# Edits to a nanobody designed against a Thermoproteus histidine kinase

The target was a histidine kinase from Thermoproteus, possibly a single domain of it.

Target sequence: MKAGAIAKRPAIVVESGTTIEEAARIMAERRIGFLPVVSAGKLIGVISERDIVRAVASGVPPTAPVDEVMSREVVTVNFNDDVEAVWSLMREMDIRHIVVMRGDEIYGVISIRDFLAERIALGRLAQSPS

Starting nanobody, numbered sequentially like the target: QVQLVESGGGLVQAGGSLRLSCAVSGRTSSINNMGWFRQAPGKEREFVATIHWRRDVTLYADSVKGRFTISRDTAKNMVFLQMNSLKIEDTALYYCAVDVNPNYIGMLNEASYDYWGQGTQVTVSS

Predicted structure:
Amino acid sequence: MKAGAIAKRPAIVVESGTTIEEAARIMAERRIGFLPVVSAGKLIGVISERDIVRAVASGVPPTAPVDEVMSREVVTVNFNDDVEAVWSLMREMDIRHIVVMRGDEIYGVISIRDFLAERIALGRLAQSPS
Amino acid sequence: QVQLVESGGGLVQAGGSLRLSCAVSGRTSSINNMGWFRQAPGKEREFVATIHWRRDVTLYADSVKGRFTISRDTAKNMVFLQMNSLKIEDTALYYCAVDVNPNYIGMLNEASYDYWGQGTQVTVSS
């Protein structure tokens, strides 16, 4: 099974300069916990619910741009990558959400919750260690 | 310009060991990860191992787990592949690759690697 088959599409993204408050509103309204951040059509970072919680705890105002608190070292996978390899990568890198690319296009997003739910539903992955 | 030079290939008997080296020269800032890929005759090039440059996190293809170890020397901009318990199926041209993308890191797919070496041949005999 390929990463593209389990990715949520289309990816909901925000532009560089979007406020933390607006990002949080999008997350709440769309029931998602992770947003790629783009500038001039290029992926430049990612922001998660955990990043927002950390920002609030550190006194970062809600009017601050996501750029101030986002993760800039963005690890991605390709839509053709095998899901077992994606799972291993997410575990080894301690990543809860990952951006799926198709060429230079942001194809979608995989969350560890959605990935685990898919593994439980298939049953087979839970019984096949390695 | 970035150039990669692999070395350490050769002929070895099954069950034996080899150590591959890859040196990166030219513009050497901003390495995200380095990896090893291999191509057997008549087959597509396949992922072998990769190492995240800053975090020293490693990933391996299932076919080599427990037998191969990737490592790096950040001071010399080198990556290594220790290959133990070699099998005939490990015979291939082994390529070193580096990802220097300024925006994001793709560790698993060969299309994510910007620069490639010419390859070093590993031949495992029975």

Every structure and every statement about binding below came from computation, and none was measured.

## Contacts with the target's helix and strands

The first trial combined V to I at position 57 with M to F at position 107. Predicted binding was far worse than that of the starting design, which remained the current lead. The binder's V57, in CDR2, had rested against the target's helical E92 and M93, while its M107, in CDR3, only grazed T76, L89 and M93. Both replacements added bulk, but the variant could not be placed reliably on the target, so the cause was unresolved.

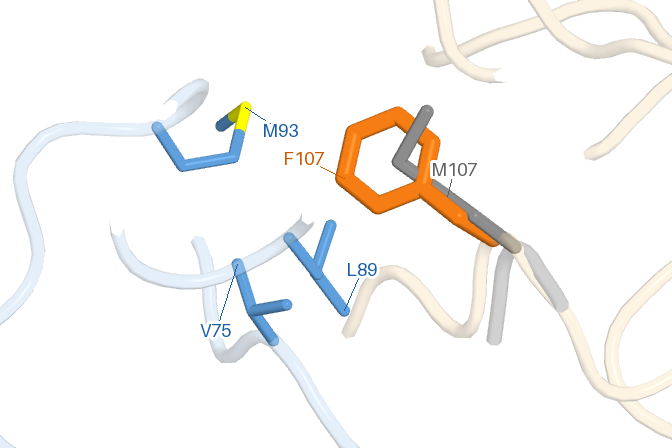
The M to F edit at position 107 beside target V75, L89 and M93, with the old side chain gray, the new one orange and target residues blue. Throughout, dashed lines are the polar contacts of just the one model drawn; some don't hold up in repeat predictions, and the text doesn't count them.

The second trial made three edits: V to I at position 57, Y to I at position 104 and L to F at position 108. The modelled association deteriorated sharply, and the edits were dropped. In CDR3, Y104 had lain against target L43, V74 and T76, and L108 against D81, A85 and L89. No dependable complex emerged to show which change mattered.

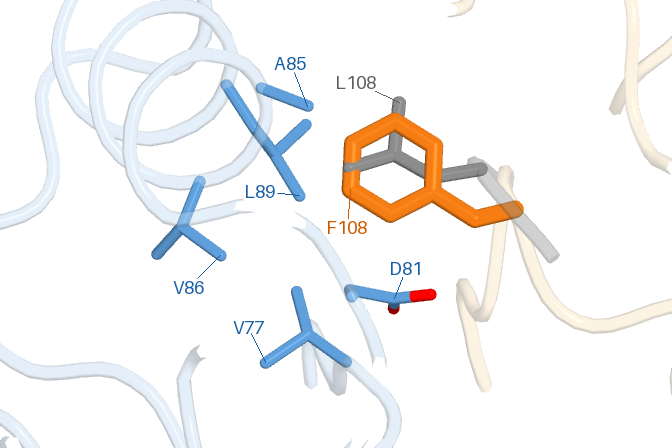
The L to F edit at position 108 with target D81, A85 and L89.

With L to F at position 59 and G to L at position 106, the third trial gave a binder predicted to be much inferior, and it was set aside. The binder's L59 had sat on the target helix at S88, L89 and E92, and its G106 had brushed T76. Either larger side chain might have crowded the interface, although no credible binding arrangement was found to confirm this.

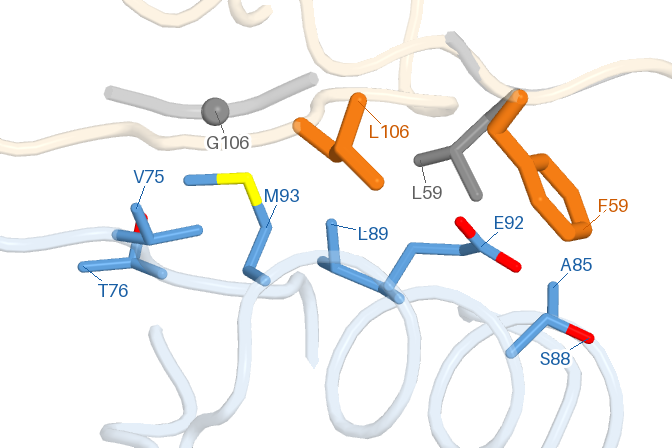
The L to F edit at position 59 and G to L at position 106, overlaid on the earlier design's pose, with target T76, S88, L89 and E92.

The fourth trial introduced T to S at position 58, N to L at position 103 and N to S at position 109. The computed effect on binding was neutral, so the current lead stood. Binder residue 58 barely reached target E92 in either form. The new L103 leaned on target K42, whereas N103 had only skimmed that region, and the binder's L108 picked up V86. The shorter S109 loosened a contact with target N78. These modest gains and losses may have cancelled.

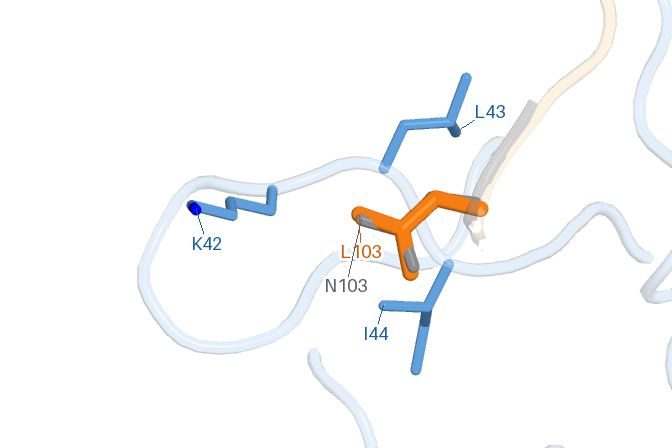
The N to L edit at position 103 near target K42 and L43.

## CDR3 along target residues 73 to 78

The fifth trial comprised I to D at position 105, G to A at position 106 and N to D at position 109. The variant was predicted to lose much of its affinity and was discarded. The binder's I105 had packed against target E73 and V75 while its backbone hydrogen-bonded to V74 and T76, and N109 had touched N78. Two new carboxylates near the target's acidic E73 and D81 were plausibly unfavorable, but there was no reliable complex to inspect.

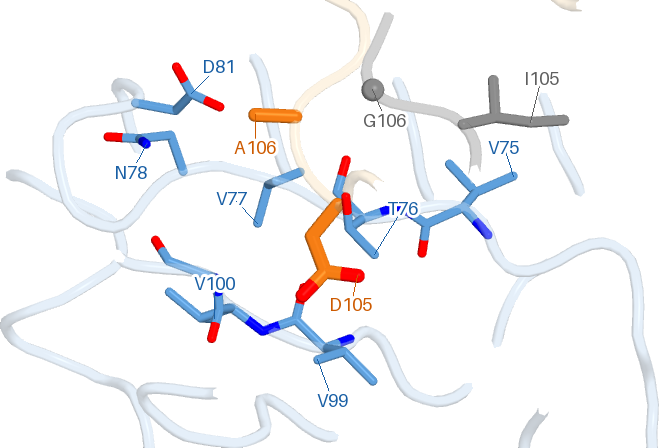
The I to D edit at position 105 and G to A at position 106, overlaid on the earlier design's pose, with target V75, T76 and N78.

The sixth trial joined R to E at position 54, Y to S at position 104 and G to E at position 106. According to the model, these edits probably lowered affinity greatly, and none was kept. The binder's R54 had formed a salt bridge with target E73, which glutamate could not reproduce, and serine offered little to cover target L43 and V74. The variant's placement was too uncertain to separate these liabilities from the new charge at position 106.

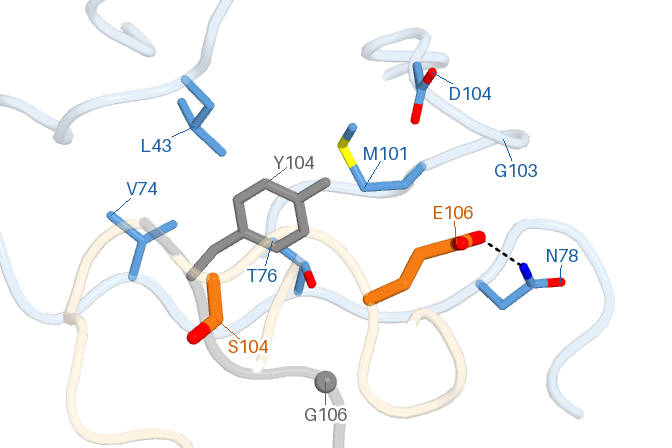
The Y to S edit at position 104 and G to E at position 106 with target L43, V74 and T76.

The seventh trial paired V to I at position 57 with G to S at position 106. Predicted binding was about equal to that of the current lead, which was retained. The binder's I57 met target E92 and M93 just as valine had, and S106 lightly touched T76 and V77. Isoleucine at position 57 was therefore unlikely to explain the first two trials by itself.

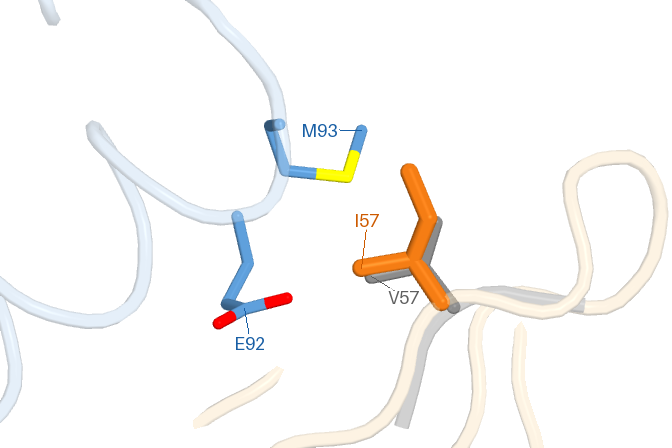
The V to I edit at position 57 against target E92 and M93.

In the eighth trial, V to T at position 100 accompanied L to P at position 108. The modelled association weakened severely, and the pair was rejected. The binder's V100 had made no stable target contact, whereas L108 had covered target D81, A85 and L89. Proline could have both shortened that reach and distorted CDR3, but with no trustworthy complex, the polar edit at position 100 was also suspect.

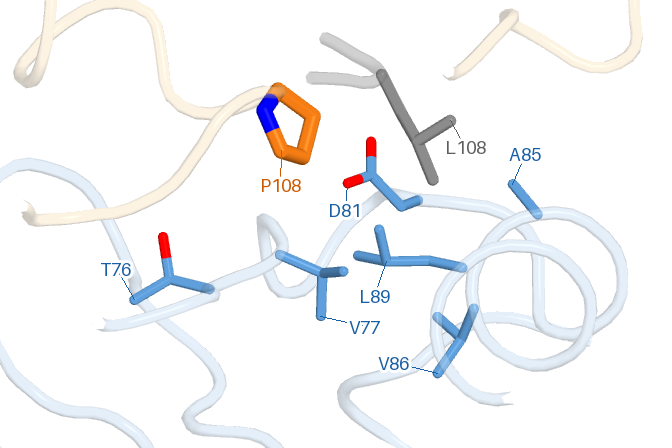
The L to P edit at position 108 with target D81, A85 and L89.

The ninth trial brought together N to S at position 32, Y to I at position 104 and G to S at position 106. It gave a binder predicted to be superior, which became the current lead with all three edits. Binder residue 32, in CDR1, stayed clear of the target. I104 kept the nonpolar contacts with target L43 and V74 but released T76, whose backbone now formed a hydrogen bond with the binder's S106. The binder's N103 also gained a backbone hydrogen bond with target V74, while L108 lost its packing on L89 and N109 its packing on N78. Closer pairing with the target's backbone may have outweighed those losses. No edit earned sole credit, since S106 had brought no gain in the seventh trial and I104 had appeared in the second.

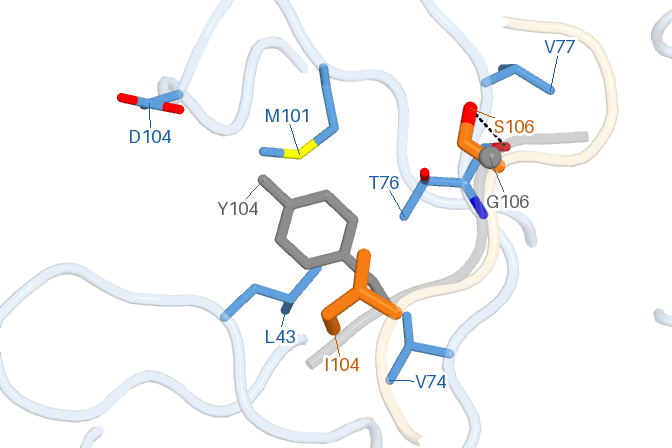
The Y to I edit at position 104 and G to S at position 106 with target L43, V74 and T76.

## The surface between target E73 and M93

The tenth trial applied V to I at position 57, N to G at position 103 and L to F at position 108. The computed effect on binding was negative, and the current lead was unchanged. The binder's I57 preserved the contacts with target E92 and M93, and G103 kept the backbone bond to V74. F108 reached target D81, A85 and L89, where leucine now met only A85. These contacts did not explain the decline, though glycine may have made CDR3 more flexible.

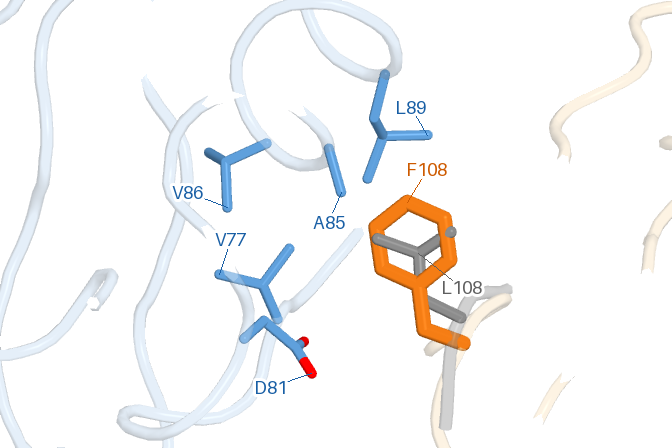
The L to F edit at position 108 among target D81, A85 and L89.

The eleventh trial combined H to M at position 52, R to E at position 55 and P to V at position 102. The variant was expected to lose affinity heavily and was not carried forward. In CDR2, H52 had hydrogen-bonded to target E73 and R55 to the backbone of M93, and both had packed against M93. The binder's P102 had scarcely touched E73. Methionine and glutamate were poor substitutes for those hydrogen-bond donors, and E55 brought negative charge toward target E92 and D94. This remained an inference, as no convincing complex formed.

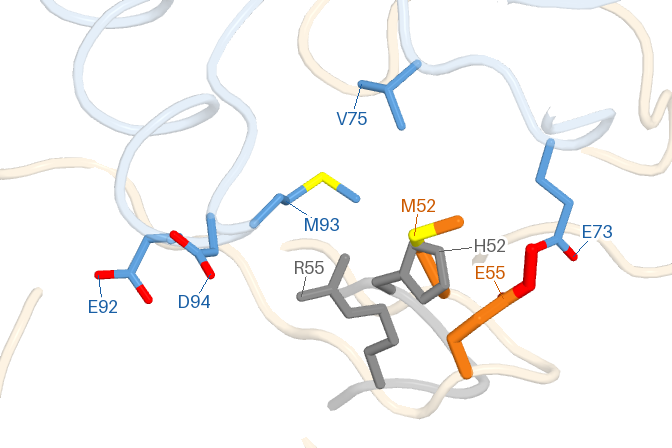
The H to M edit at position 52 and R to E at position 55 with target E73, E92, M93 and D94.

The twelfth trial paired M to F at position 107 with L to F at position 108. According to the model, this probably raised affinity, and both edits entered the current lead. Where the binder's M107 had only grazed target L89 and M93, F107 packed against both and against V75. F108 added target L89 to the existing A85 contact, although the binder's L59 lost S88. The rings appeared to fill a hydrophobic patch between strand and helix. Each had previously occurred only in poorer variants, so the benefit may have required both rings, the ninth trial's edits, or the absence of their earlier companion edits.

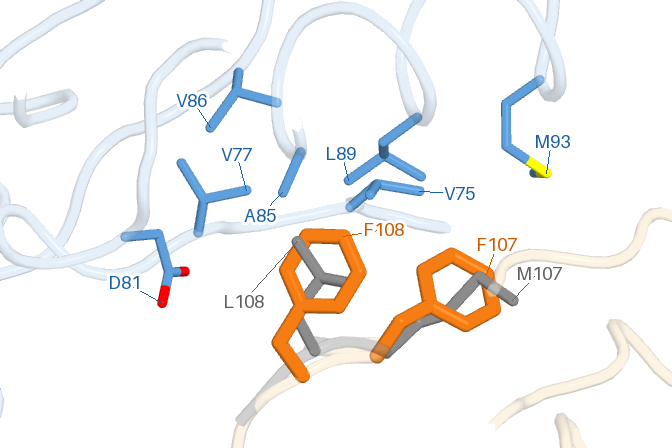
The M to F edit at position 107 and L to F at position 108 with target V75, A85, L89 and M93.

The thirteenth trial made H to L at position 52 and F to I at position 107. Predicted binding fell far below that of the current lead, which stayed in place. The binder's L52 still touched target M93 but lost histidine's packing and hydrogen bond with E73. I107 kept only target L89, giving up V75 and M93. The binder's R55 traded its bond to the M93 backbone for a salt bridge with E73, and N103 lost a bond to the backbone of target R72. Both edits removed contacts, so either could have contributed.

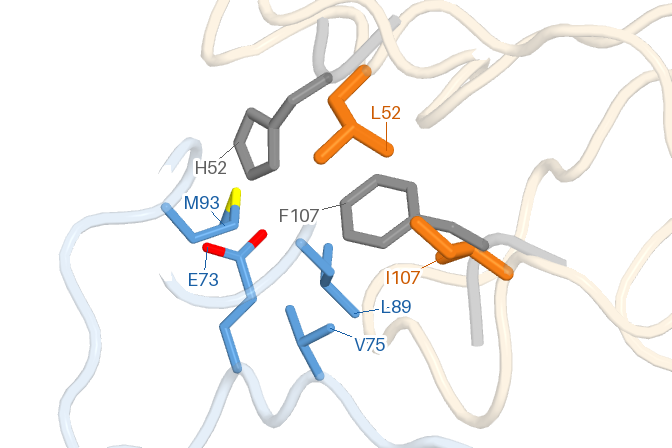
The H to L edit at position 52 and F to I at position 107 with target E73, V75, L89 and M93.

## CDR2 at the helix and the CDR3 loop

The fourteenth trial coupled V to I at position 57 with V to A at position 100. The modelled association deteriorated greatly, and the edits were dropped. The contacts offered no explanation: the binder's I57 still met target E92 and M93, residue 100 made no steady contact, and R54 even gained a salt bridge with E73. Because I57 had been tolerated before, the binder's V100 may have supported the shape of CDR3, a reading consistent with the eighth trial.

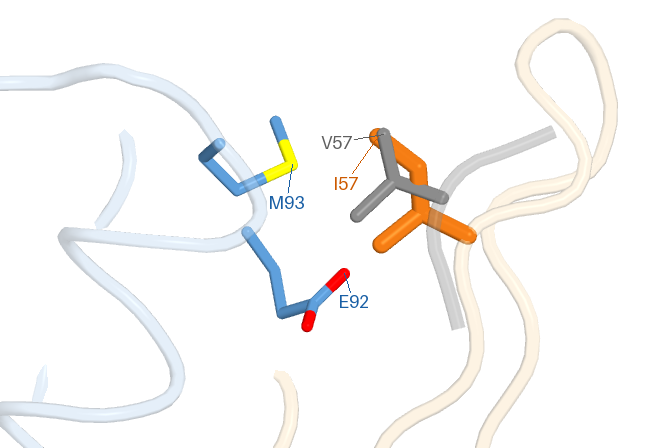
The V to I edit at position 57 beside target E92 and M93.

With V to I at position 57 and E to A at position 110, the fifteenth trial gave a binder predicted to be equivalent, and the current lead was kept. The binder's I57 again rested on target E92 and M93, while residue 110 had no lasting target contact in either form. This strengthened the inference that A100 had caused the preceding loss.

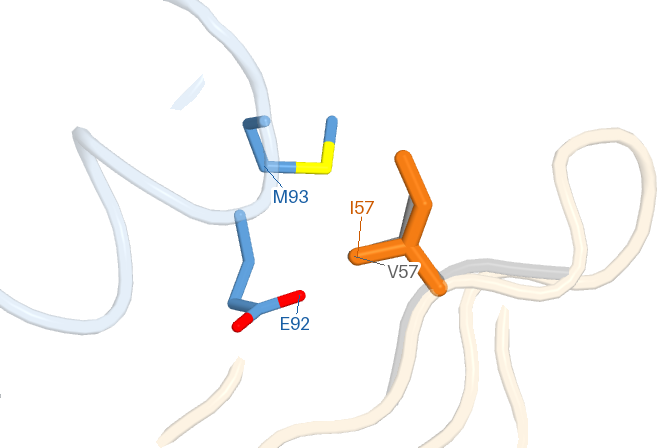
The V to I edit at position 57 with target E92 and M93.

The sixteenth trial introduced V to L at position 57, I to L at position 104 and I to L at position 105. The computed effect on binding was strongly negative, and none was adopted. The binder's L57 retained target E92 and M93, but its neighbors H52 and R55 lost their hold on M93, with R55 turning to a salt bridge with E73. L104 kept target V74 but lost L43. L105 preserved the backbone bonds and added target V75, and S106 gained a hydrogen bond to T76, yet these did not compensate. Leucine branches farther from the backbone than valine or isoleucine, which may have altered the fit of both loops.

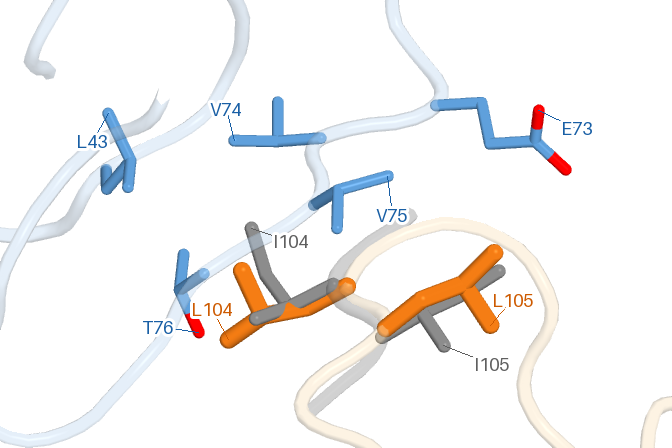
The I to L edits at positions 104 and 105 with target L43, E73, V74, V75 and T76.

## What the predictions favored

The best design came from the twelfth trial and carried S32, I104, S106, F107 and F108. It was predicted to bind far better than the starting design, with moderate confidence in the modelled interface.

Final sequence: QVQLVESGGGLVQAGGSLRLSCAVSGRTSSISNMGWFRQAPGKEREFVATIHWRRDVTLYADSVKGRFTISRDTAKNMVFLQMNSLKIEDTALYYCAVDVNPNIISFFNEASYDYWGQGTQVTVSS

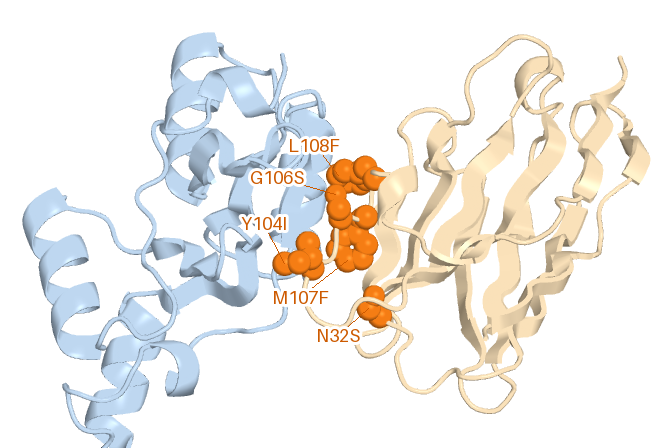
The final complex, with the target pale blue, the binder pale orange and side chains that differ from the start as orange spheres.

The predictions favored a CDR3 running along the target's backbone, with binder N103 bonded to R72 and V74, I105 to V74 and T76, and a small polar S106 to T76. They favored isoleucine at binder position 104 to cover target L43 and V74, and phenylalanines together at 107 and 108 over V75, A85, L89 and M93. In CDR2, they favored hydrogen-bond donors, H52 for target E73 and R55 for the M93 backbone, with valine or isoleucine at 57 and leucine at 59 against the helix.

Binder positions 58 and 110 tolerated the edits tried. Although the edits came in groups, the predictions argued against acidic residues at binder positions 54, 55, 105 and 106, leucine at 106, proline at 108, and replacing H52 or V100, the last of which seemed to matter without steadily touching the target.